Our target was a polysaccharide deacetylase from Actinomycetes, or possibly one domain of it. The site on it was made mostly of loops, with a little helix and strand alongside.

Here is the target's sequence: MITRRAFLAAGAVAAGSLAVAARASAALDPAAVAGQYARRVPTQWGMALPGIVTSIPSNGRQIALTFDACRGGVDEALLDTLQRNNVPAVLFLNSRWVDQHPDRAVQLAANPLFEIGNHGTRHVPLSVSGRVAYGIAGTRSAAEVVDEVWGNQMKLTALTGKAPSWFRPGTAHYDDVAVQIVRDLGLQPLGFSVNGDCGATLPAARVRANVVGAQPGSVIISHMNHPGSGTAAGYAGAIADMRASGWEFVRPA

And here is the 93-residue minibinder we started from: MSEEEQVIRNIIYSFEIDDVEEAMKLLRKIFKLFIELHKLEKKGISEDSPEAKKLEEEINKLIEELKKLMGDEDDPDFVERVYQMGSFYAKEQ

Predicted structure:
């Protein structure tokens, strides 16, 4: 039987280990981040502000593919095309899409071709002051920005076992204060330089043209939540064209 | 079929709208309003101007009418997709 003194010494060591873990957790404290920015007044609004990555460094014919999923279905034809052609991508999953497709989210996260990005909780523009993008009212305070990012961050981490490194809000719009909040939460804002499919509304030939026309280092936004759209067929053609022309598909670093 | 008609059909398909004729009428009106917004933008007129706000109010009214034709108004990206498509179409003009 462990003596009372030996038990207390073991308990003290365990308490010390917990204190270290707690300090590491407190270094990333969402409530403290919200408080830090509570009175900051934004001066910029858009999709390509300082601190948002919109292109990748490239020493050749390289592009990065990204696919958003707000709500709706799973474009299996698109995902099968990426898989069969060994094409890496960042998949930005919104909290509501994950609630609808939790098993698929786990499968995608386990696939080494795909990196899961955080697409927010409510799929709204990211503002500390209630800015509007595409007719959609954004978050209205630093606390709401933190909730929009962190709610889905915790969900994705718990579900997949891996914390996302990239963030993109609904509409891809931020104010400059929100950009800093995302970075202080330990994520990097990832924008885009090419819109491949305009919300999965374009016909396949137009999707193909947009992707093939991309410049070296482009980050392309498209959508994986609208099966039956022109996106899958457009990408099948674009991938074949670009591979034949010596292009590489890479994930942003 | 024209690219405009194909774009409109893609939107209709995406939202499973039953009354295709009425939806096409609404979407054509919406896209004309996006063309007018783009003209204001090219003139350097602010999106906060009374002119731009009036056009956006009309767009939003027509989007609400289009939603009534949908079976499920709870599509979280519907308004975004209409706006993105309208802006894309307007730039192509």
């Amino acid at each position: 039987m462990i003596t009372r003194r030996a038990f207390l010494a073991a308990g003290a060591v365990a308490a010390g280990s917990l204190a270290v873990a707690a300090r590491a957790s407190a270094a990333l404290d969402p409530a403290a981040v919200a408080g830090q920015y509570a009175r900051r007044v934004p001066t910029q609004w858009g999709m390509a502000l300082p601190g948002i990555v919109t292109s990748i460094p490239s020493n050749g014919r390289q592009i990065a593919l990204t696919f958003d999923a707000c709500r709706g279905g799973v474009d299996e034809a698109l995902l099968d095309t990426l898989q069969r052609n060994n094409v890496p991508a960042v998949l930005f999953l919104n909290s509501r899409w994950v609630d609808q497709h939790p098993d698929r989210a786990v499968q995608l996260a386990a696939n080494p071709l795909f990196e899961i990005g955080n697409h927010g909780t409510r799929h709204v523009p990211l503002s500390v002051s209630g800015r509007v993008a595409y007719g959609i009212a954004g978050t209205r305070s630093a606390a709401e920005v933190v909730d929009e990012v962190w709610g889905n961050q915790m969900k994705l981490t718990a579900l997949t076992g891996k914390a996302p490194s990239w963030f993109r809000p609904g509409t891809a719009h931020y104010d400059d204060v929100a950009v800093q909040i995302v970075r202080d939460l330990g994520l990097q804002p990832l924008g885009f330089s090419v819109n491949g499919d305009c919300g999965a509304t374009l016909p396949a030939a137009r999707v193909r043209a947009n992707v093939v026309g991309a410049q070296p280092g482009s980050v392309i936004i498209s959508h994986m939540n609208h099966p039956g759209s022109g996106t899958a067929a457009g990408y099948a053609g674009a991938i074949a064209d670009m591979r034949a022309s010596g292009w590489e598909f890479v994930r942003p670093a | 079929m024209s690219e405009e008609e194909q774009v409109i059909r893609n939107i209709i398909y995406s939202f499973e709208i039953d009354d295709v004729e009425e939806a096409m009428k609404l979407l054509r009106k919406i896209f004309k309003l996006f063309i007018e917004l783009h003209k204001l933008e090219k003139k350097g007129i602010s999106e906060d101007s009374p002119e731009a706000k009036k056009l956006e109010e009309e767009i939003n009214k027509l989007i609400e009418e289009l939603k009534k034709l949908m079976g499920d108004e709870d599509d979280p990206d519907f308004v975004e997709r209409v706006y993105q498509m309208g802006s894309f179409y307007a730039k192509e003009q």

All the structures and binding effects we'll go through were predicted by computer, and none was measured at the bench.

The binder met the site mainly through helices 1 and 4. Helix 1 lay against the target's T201 and reached its R206. Helix 4 covered more ground, from the target's C70 and H226, past Y134, to the loop running from C198 to L202. Each step made one replacement in the running best, which at first was this starting design.

## Step 1: N10F

The N10F variant was predicted to engage the target about as strongly as the running best did. On helix 1, the asparagine had rested on the target's T201 and hydrogen-bonded to its backbone. Phenylalanine gave up that bond but spread across T201, L202 and P203, plausibly an even trade. N10 stayed.

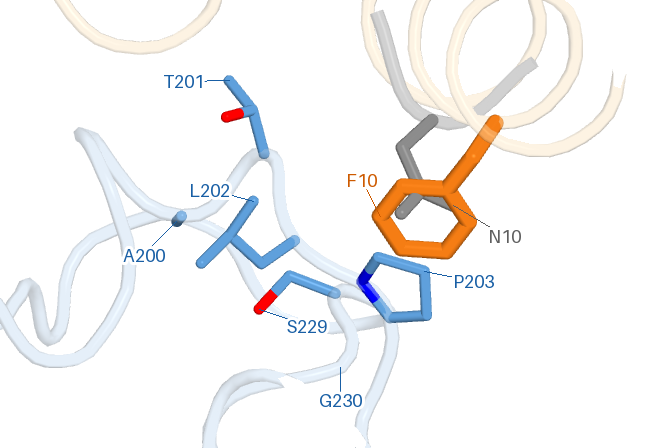
N10F, with the old side chain in gray, the new one in orange, and target residues including T201, L202 and P203 in blue. Here and below, any dashes link polar atoms that lie close in one sampled model; the text counts only contacts that most of the models share.

## Step 2: E80K

In the E80K variant, the binder's modelled hold on the target was weaker. The glutamate on helix 4 had lain against the target's Y134 and T171. Lysine kept those contacts, touched H123 and hydrogen-bonded to H223. Elsewhere, though, the binder's Q84 lost its bond to the target's N195. That loss, or the reversed charge, may have outweighed the gains, and the lysine was dropped.

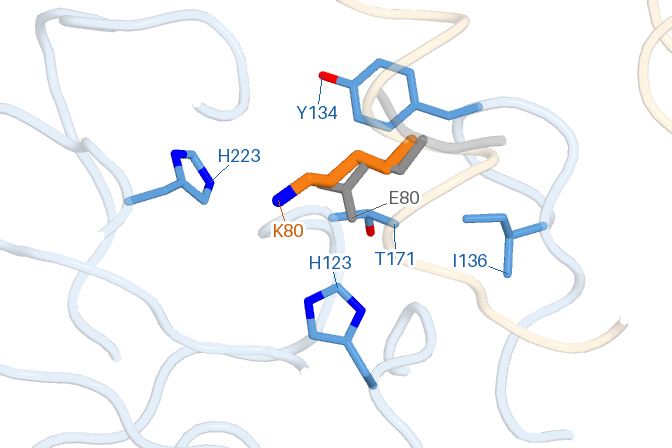
E80K among the target's H123, Y134, T171 and H223.

## Step 3: E80D

For E80D, expected binding was on par with the running best's. The shorter aspartate still touched the target's Y134 but no longer reached T171. Set beside the lysine, this suggested that charge mattered more here than reach. E80 remained.

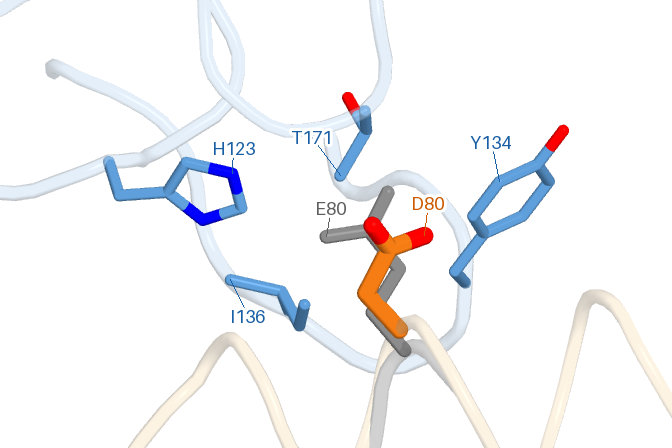
E80D beside the target's H123, Y134, I136 and T171.

## Step 4: D72H

D72H gave roughly the same predicted affinity as the running best. This position sat in a binder loop, where neither aspartate nor histidine made lasting contact with the target, so there was probably little to gain or lose. We carried on with D72.

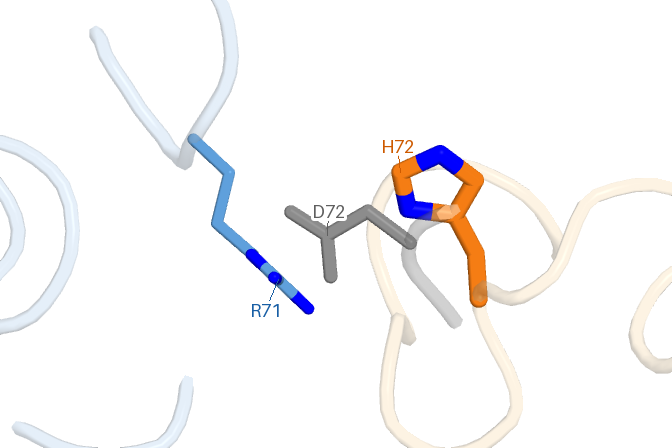
D72H near the target's R71, with the old binder laid onto the new pose.

## Step 5: Q84V

In the model, binding after Q84V moved neither clearly up nor down. On helix 4, glutamine had touched the target's Y134 and hydrogen-bonded to N195. Valine's side chain could make no such bond, but it kept Y134 and added C198, so nonpolar contact may have made up the difference. Q84 was retained.

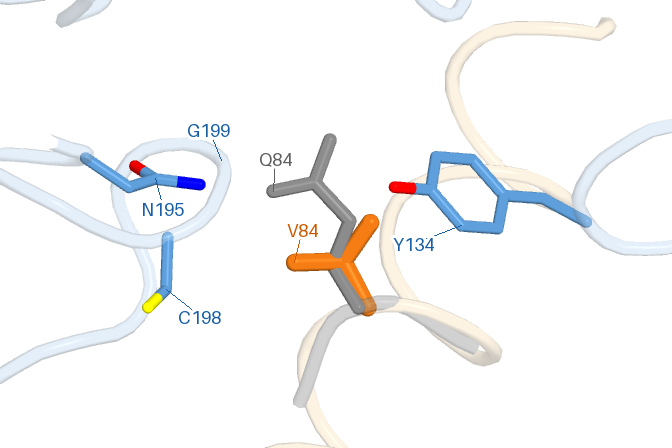
Q84V with the target's Y134, N195 and C198.

## Step 6: D77E

The D77E variant was predicted to engage the target more strongly than the running best did. Early in helix 4, aspartate had sat against the target's C70 and hydrogen-bonded to H226. Glutamate preserved both interactions, settled against H226 and formed a new bond to N225. The charge was the same, so the likely benefit was the reach of an extra methylene group. This variant became the running best.

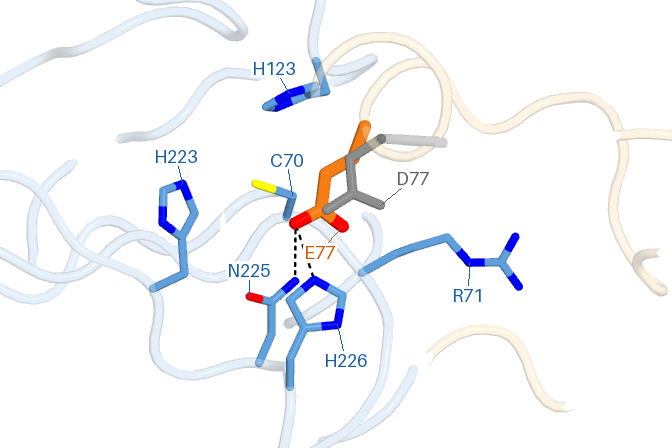
D77E among the target's C70, H123, N225 and H226.

## Step 7: R81T

With R81T, the binder's computed hold was essentially unchanged. The arginine on helix 4 had hydrogen-bonded to the target's backbone at G199 and A200 and lain along G199, T201 and H226. Threonine only grazed G199 and T201. Meanwhile, the binder's S14 and F15 picked up contacts with the target's H226, which may have compensated. R81 stayed in place.

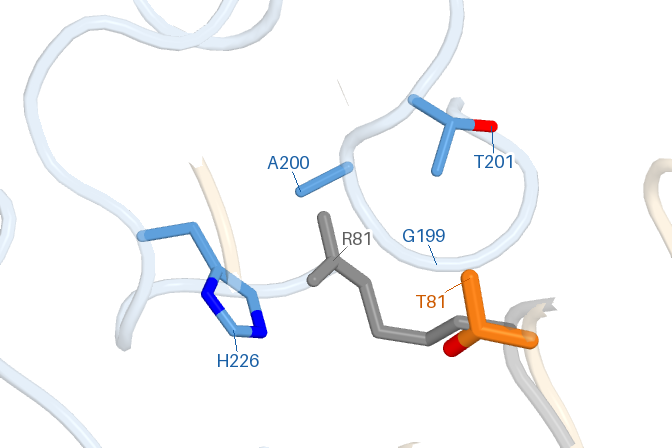
R81T beside the target's G199, A200, T201 and H226.

## Step 8: S14H

For S14H, expected binding was weaker than the running best's. The serine on helix 1 had just brushed the target's H226, whereas histidine pressed against it, and the binder's R81 gained a hydrogen bond to that same residue. These added contacts did not explain the decline. The serine was kept.

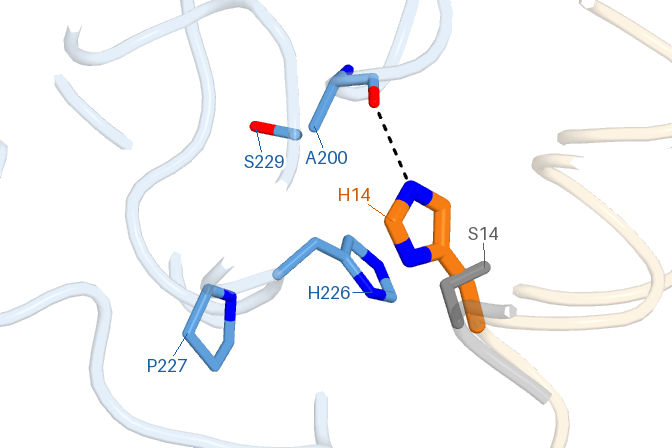
S14H near the target's A200, H226, P227 and S229.

## Step 9: V7S

V7S brought a gain in predicted affinity. On helix 1, valine had leaned on the target's P203, and serine instead hydrogen-bonded to the backbone of T201. Loops often leave backbone groups free, and a small hydroxyl probably suited this one. Over on helix 4, the binder's Q84 gained a bond to the target's Y134, and the binder's Y89 met the target's L202. S7 joined E77 in the running best.

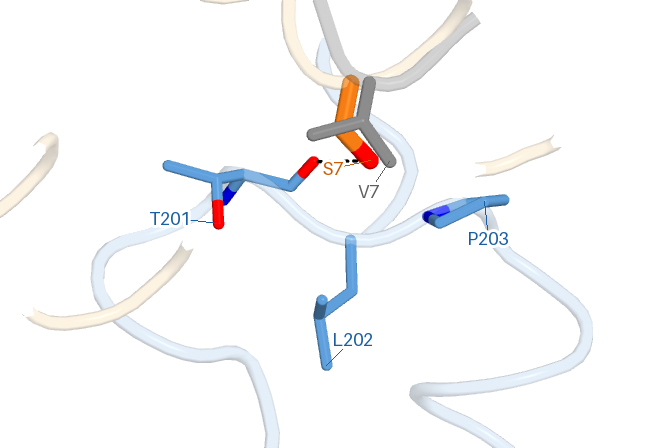
V7S alongside the target's T201, L202 and P203.

## Step 10: I11T

According to the model, binding after I11T moved downward. The isoleucine on helix 1 had nestled against the target's T201, which the smaller, more polar threonine scarcely reached. The binder's Y89 also slipped off the target's L202. Nonpolar bulk seemed useful here, and I11 remained.

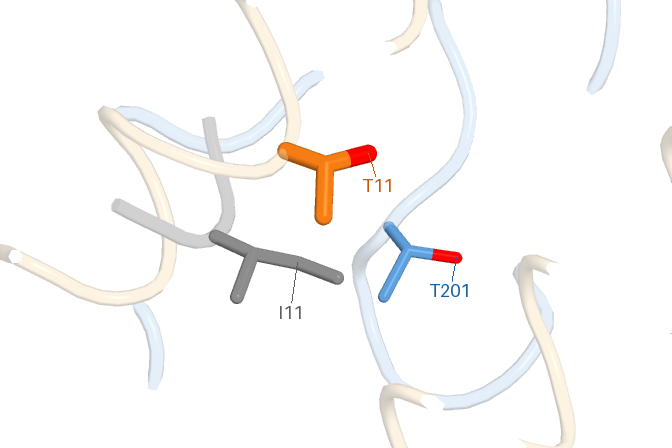
I11T next to the target's T201.

## Step 11: E92D

The E92D variant was computed to engage the target about as strongly as the running best did. At the end of helix 4, glutamate had formed a salt bridge with the target's R206, while the shorter aspartate made only glancing contact. That bridge apparently contributed little, as is common for exposed ion pairs. We continued with E92.

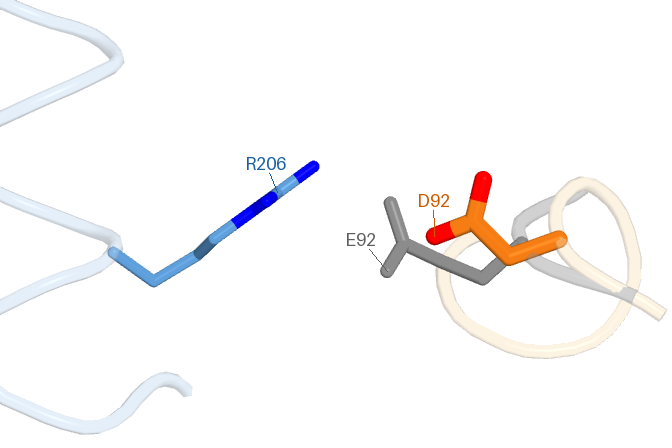
E92D with the target's R206.

## Step 12: E56Q

In the E56Q variant, the predicted hold was much the same. The glutamate on helix 3 had only skimmed the target's G135, and the neutral glutamine had no persistent contact. The position was probably too peripheral for its charge to count, and E56 stayed.

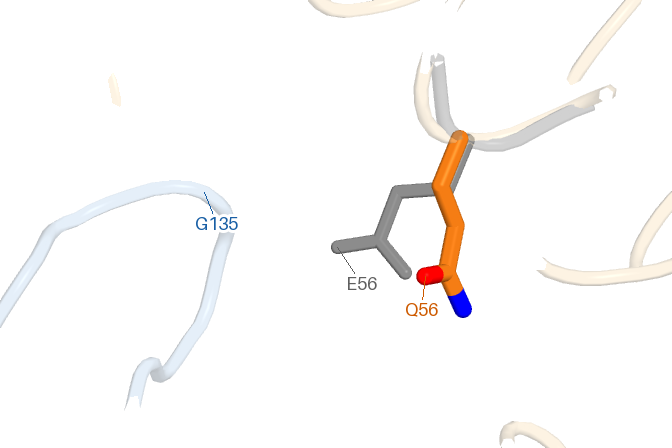
E56Q and the target's G135.

## Step 13: Y83H

For Y83H, expected binding was level with the running best's. The tyrosine on helix 4 had covered the target's Y134 and G135. Histidine's smaller ring stayed against Y134 and hydrogen-bonded to its backbone, perhaps offsetting the lost contact with G135. The tyrosine was carried forward.

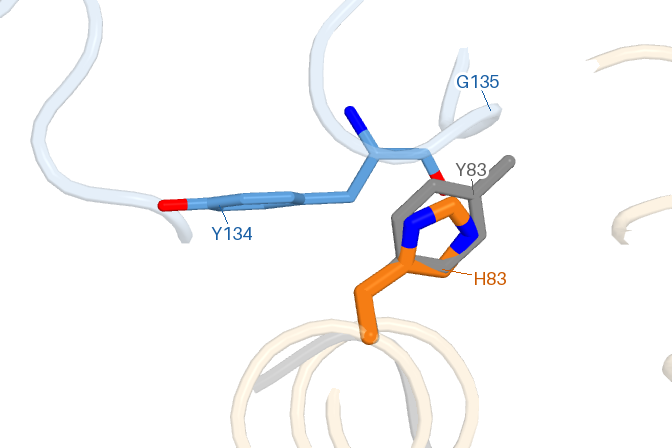
Y83H beside the target's Y134 and G135.

## Step 14: N60D

N60D left predicted affinity about where it was. From helix 3, both asparagine and aspartate made only marginal contact with the target's G135, so the new charge seemed to have no partner to attract or repel. The running best kept N60.

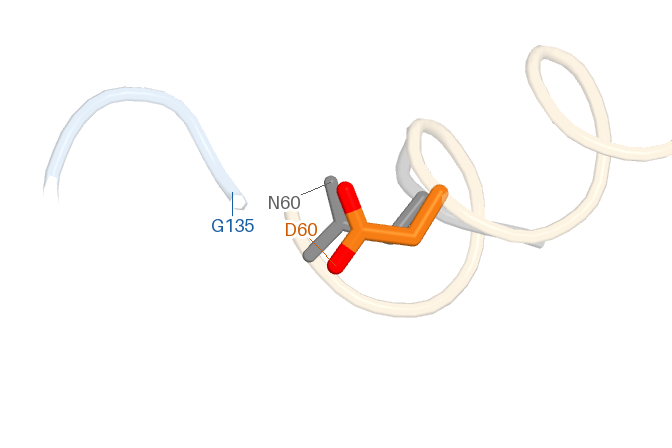
N60D near the target's G135.

## Step 15: E3R

Modelled binding after E3R fell below the running best's. Near the start of helix 1, glutamate had rested on the target's P203 and formed a salt bridge with R206. Arginine found no stable contact, most likely because like charges repelled. The effect also ran along the helix, where the binder's S7 lost its hydrogen bond to the target's T201 and the binder's I11 came away from it. E3 was retained.

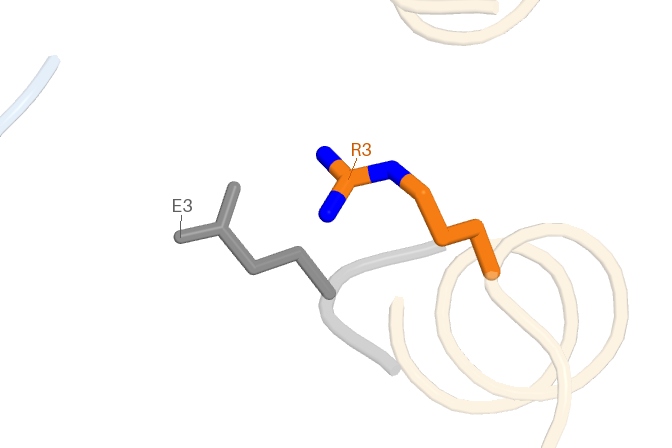
E3R, with the old binder laid onto the new pose and no target residue close enough to draw.

## Step 16: D74E

The D74E variant was predicted to engage the target about as well as the running best did. In a binder loop, aspartate had lightly touched the target's R71. Glutamate hydrogen-bonded to the target's R96, though through its own backbone, so the longer side chain seemed to add little. D74 stayed.

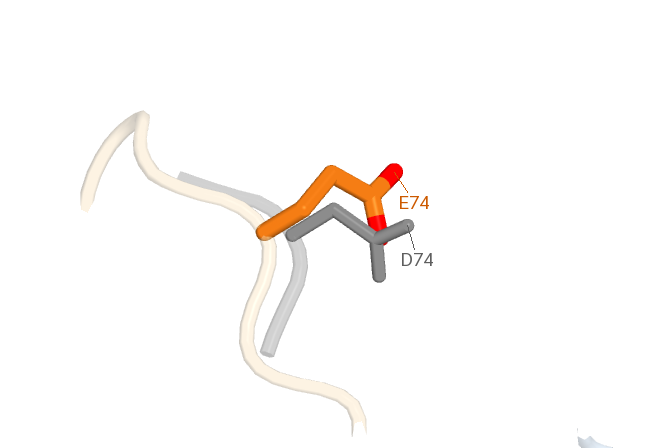
D74E, with no target residue near enough to be shown.

## Step 17: M85A

In the M85A variant, the binder's predicted hold was stronger. On helix 4, methionine and alanine both sat against the target's T201, and elsewhere the binder's E3 lost some close contact with the target's R206 while keeping the salt bridge. The contacts offered no clear explanation, although a small, helix-favoring residue may have fitted more easily than a long, flexible one. This variant became the running best.

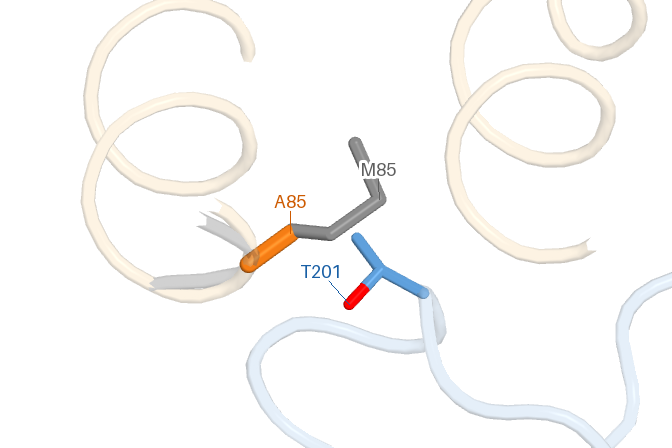
M85A next to the target's T201.

## The overall best

The best design carried V7S, D77E and M85A. It was predicted to bind far better than the start, and its interface was modelled with confidence.

Here is its sequence: MSEEEQSIRNIIYSFEIDDVEEAMKLLRKIFKLFIELHKLEKKGISEDSPEAKKLEEEINKLIEELKKLMGDEDDPEFVERVYQAGSFYAKEQ

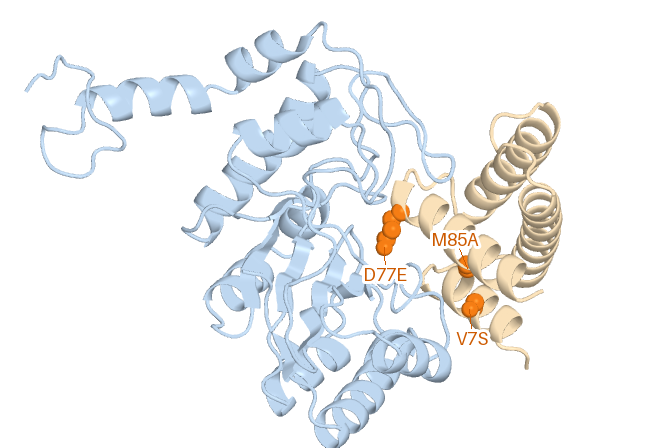
The whole final complex, with the target in pale blue, the binder in pale orange, and the side chains that differ from the start as orange spheres.

## What this target wanted

So what should we take away? Around the target's T201 loop, the predictions favored a small hydrogen-bonding side chain at binder position 7, nonpolar bulk at 11, and alanine over methionine at 85. Nearby, they favored an acid at binder position 3, facing the target's R206. Toward the other end of the site, they preferred glutamate at binder position 77, long enough to reach the target's N225 as well as H226.

Binder positions 10, 81, 83, 84 and 92 also lined the interface, but each tolerated the replacement tried, and position 80 accepted either acid. The binder's F88 lay across the target's C198, L202 and R206, though its importance went untested. Replacements at the fringe, at binder positions 56, 60, 72 and 74, made little predicted difference.

Finally, the predictions argued against a positive charge at binder position 3 or 80, a smaller polar residue at 11, and histidine in place of the small serine at 14, even where the replacement made more contact with the target.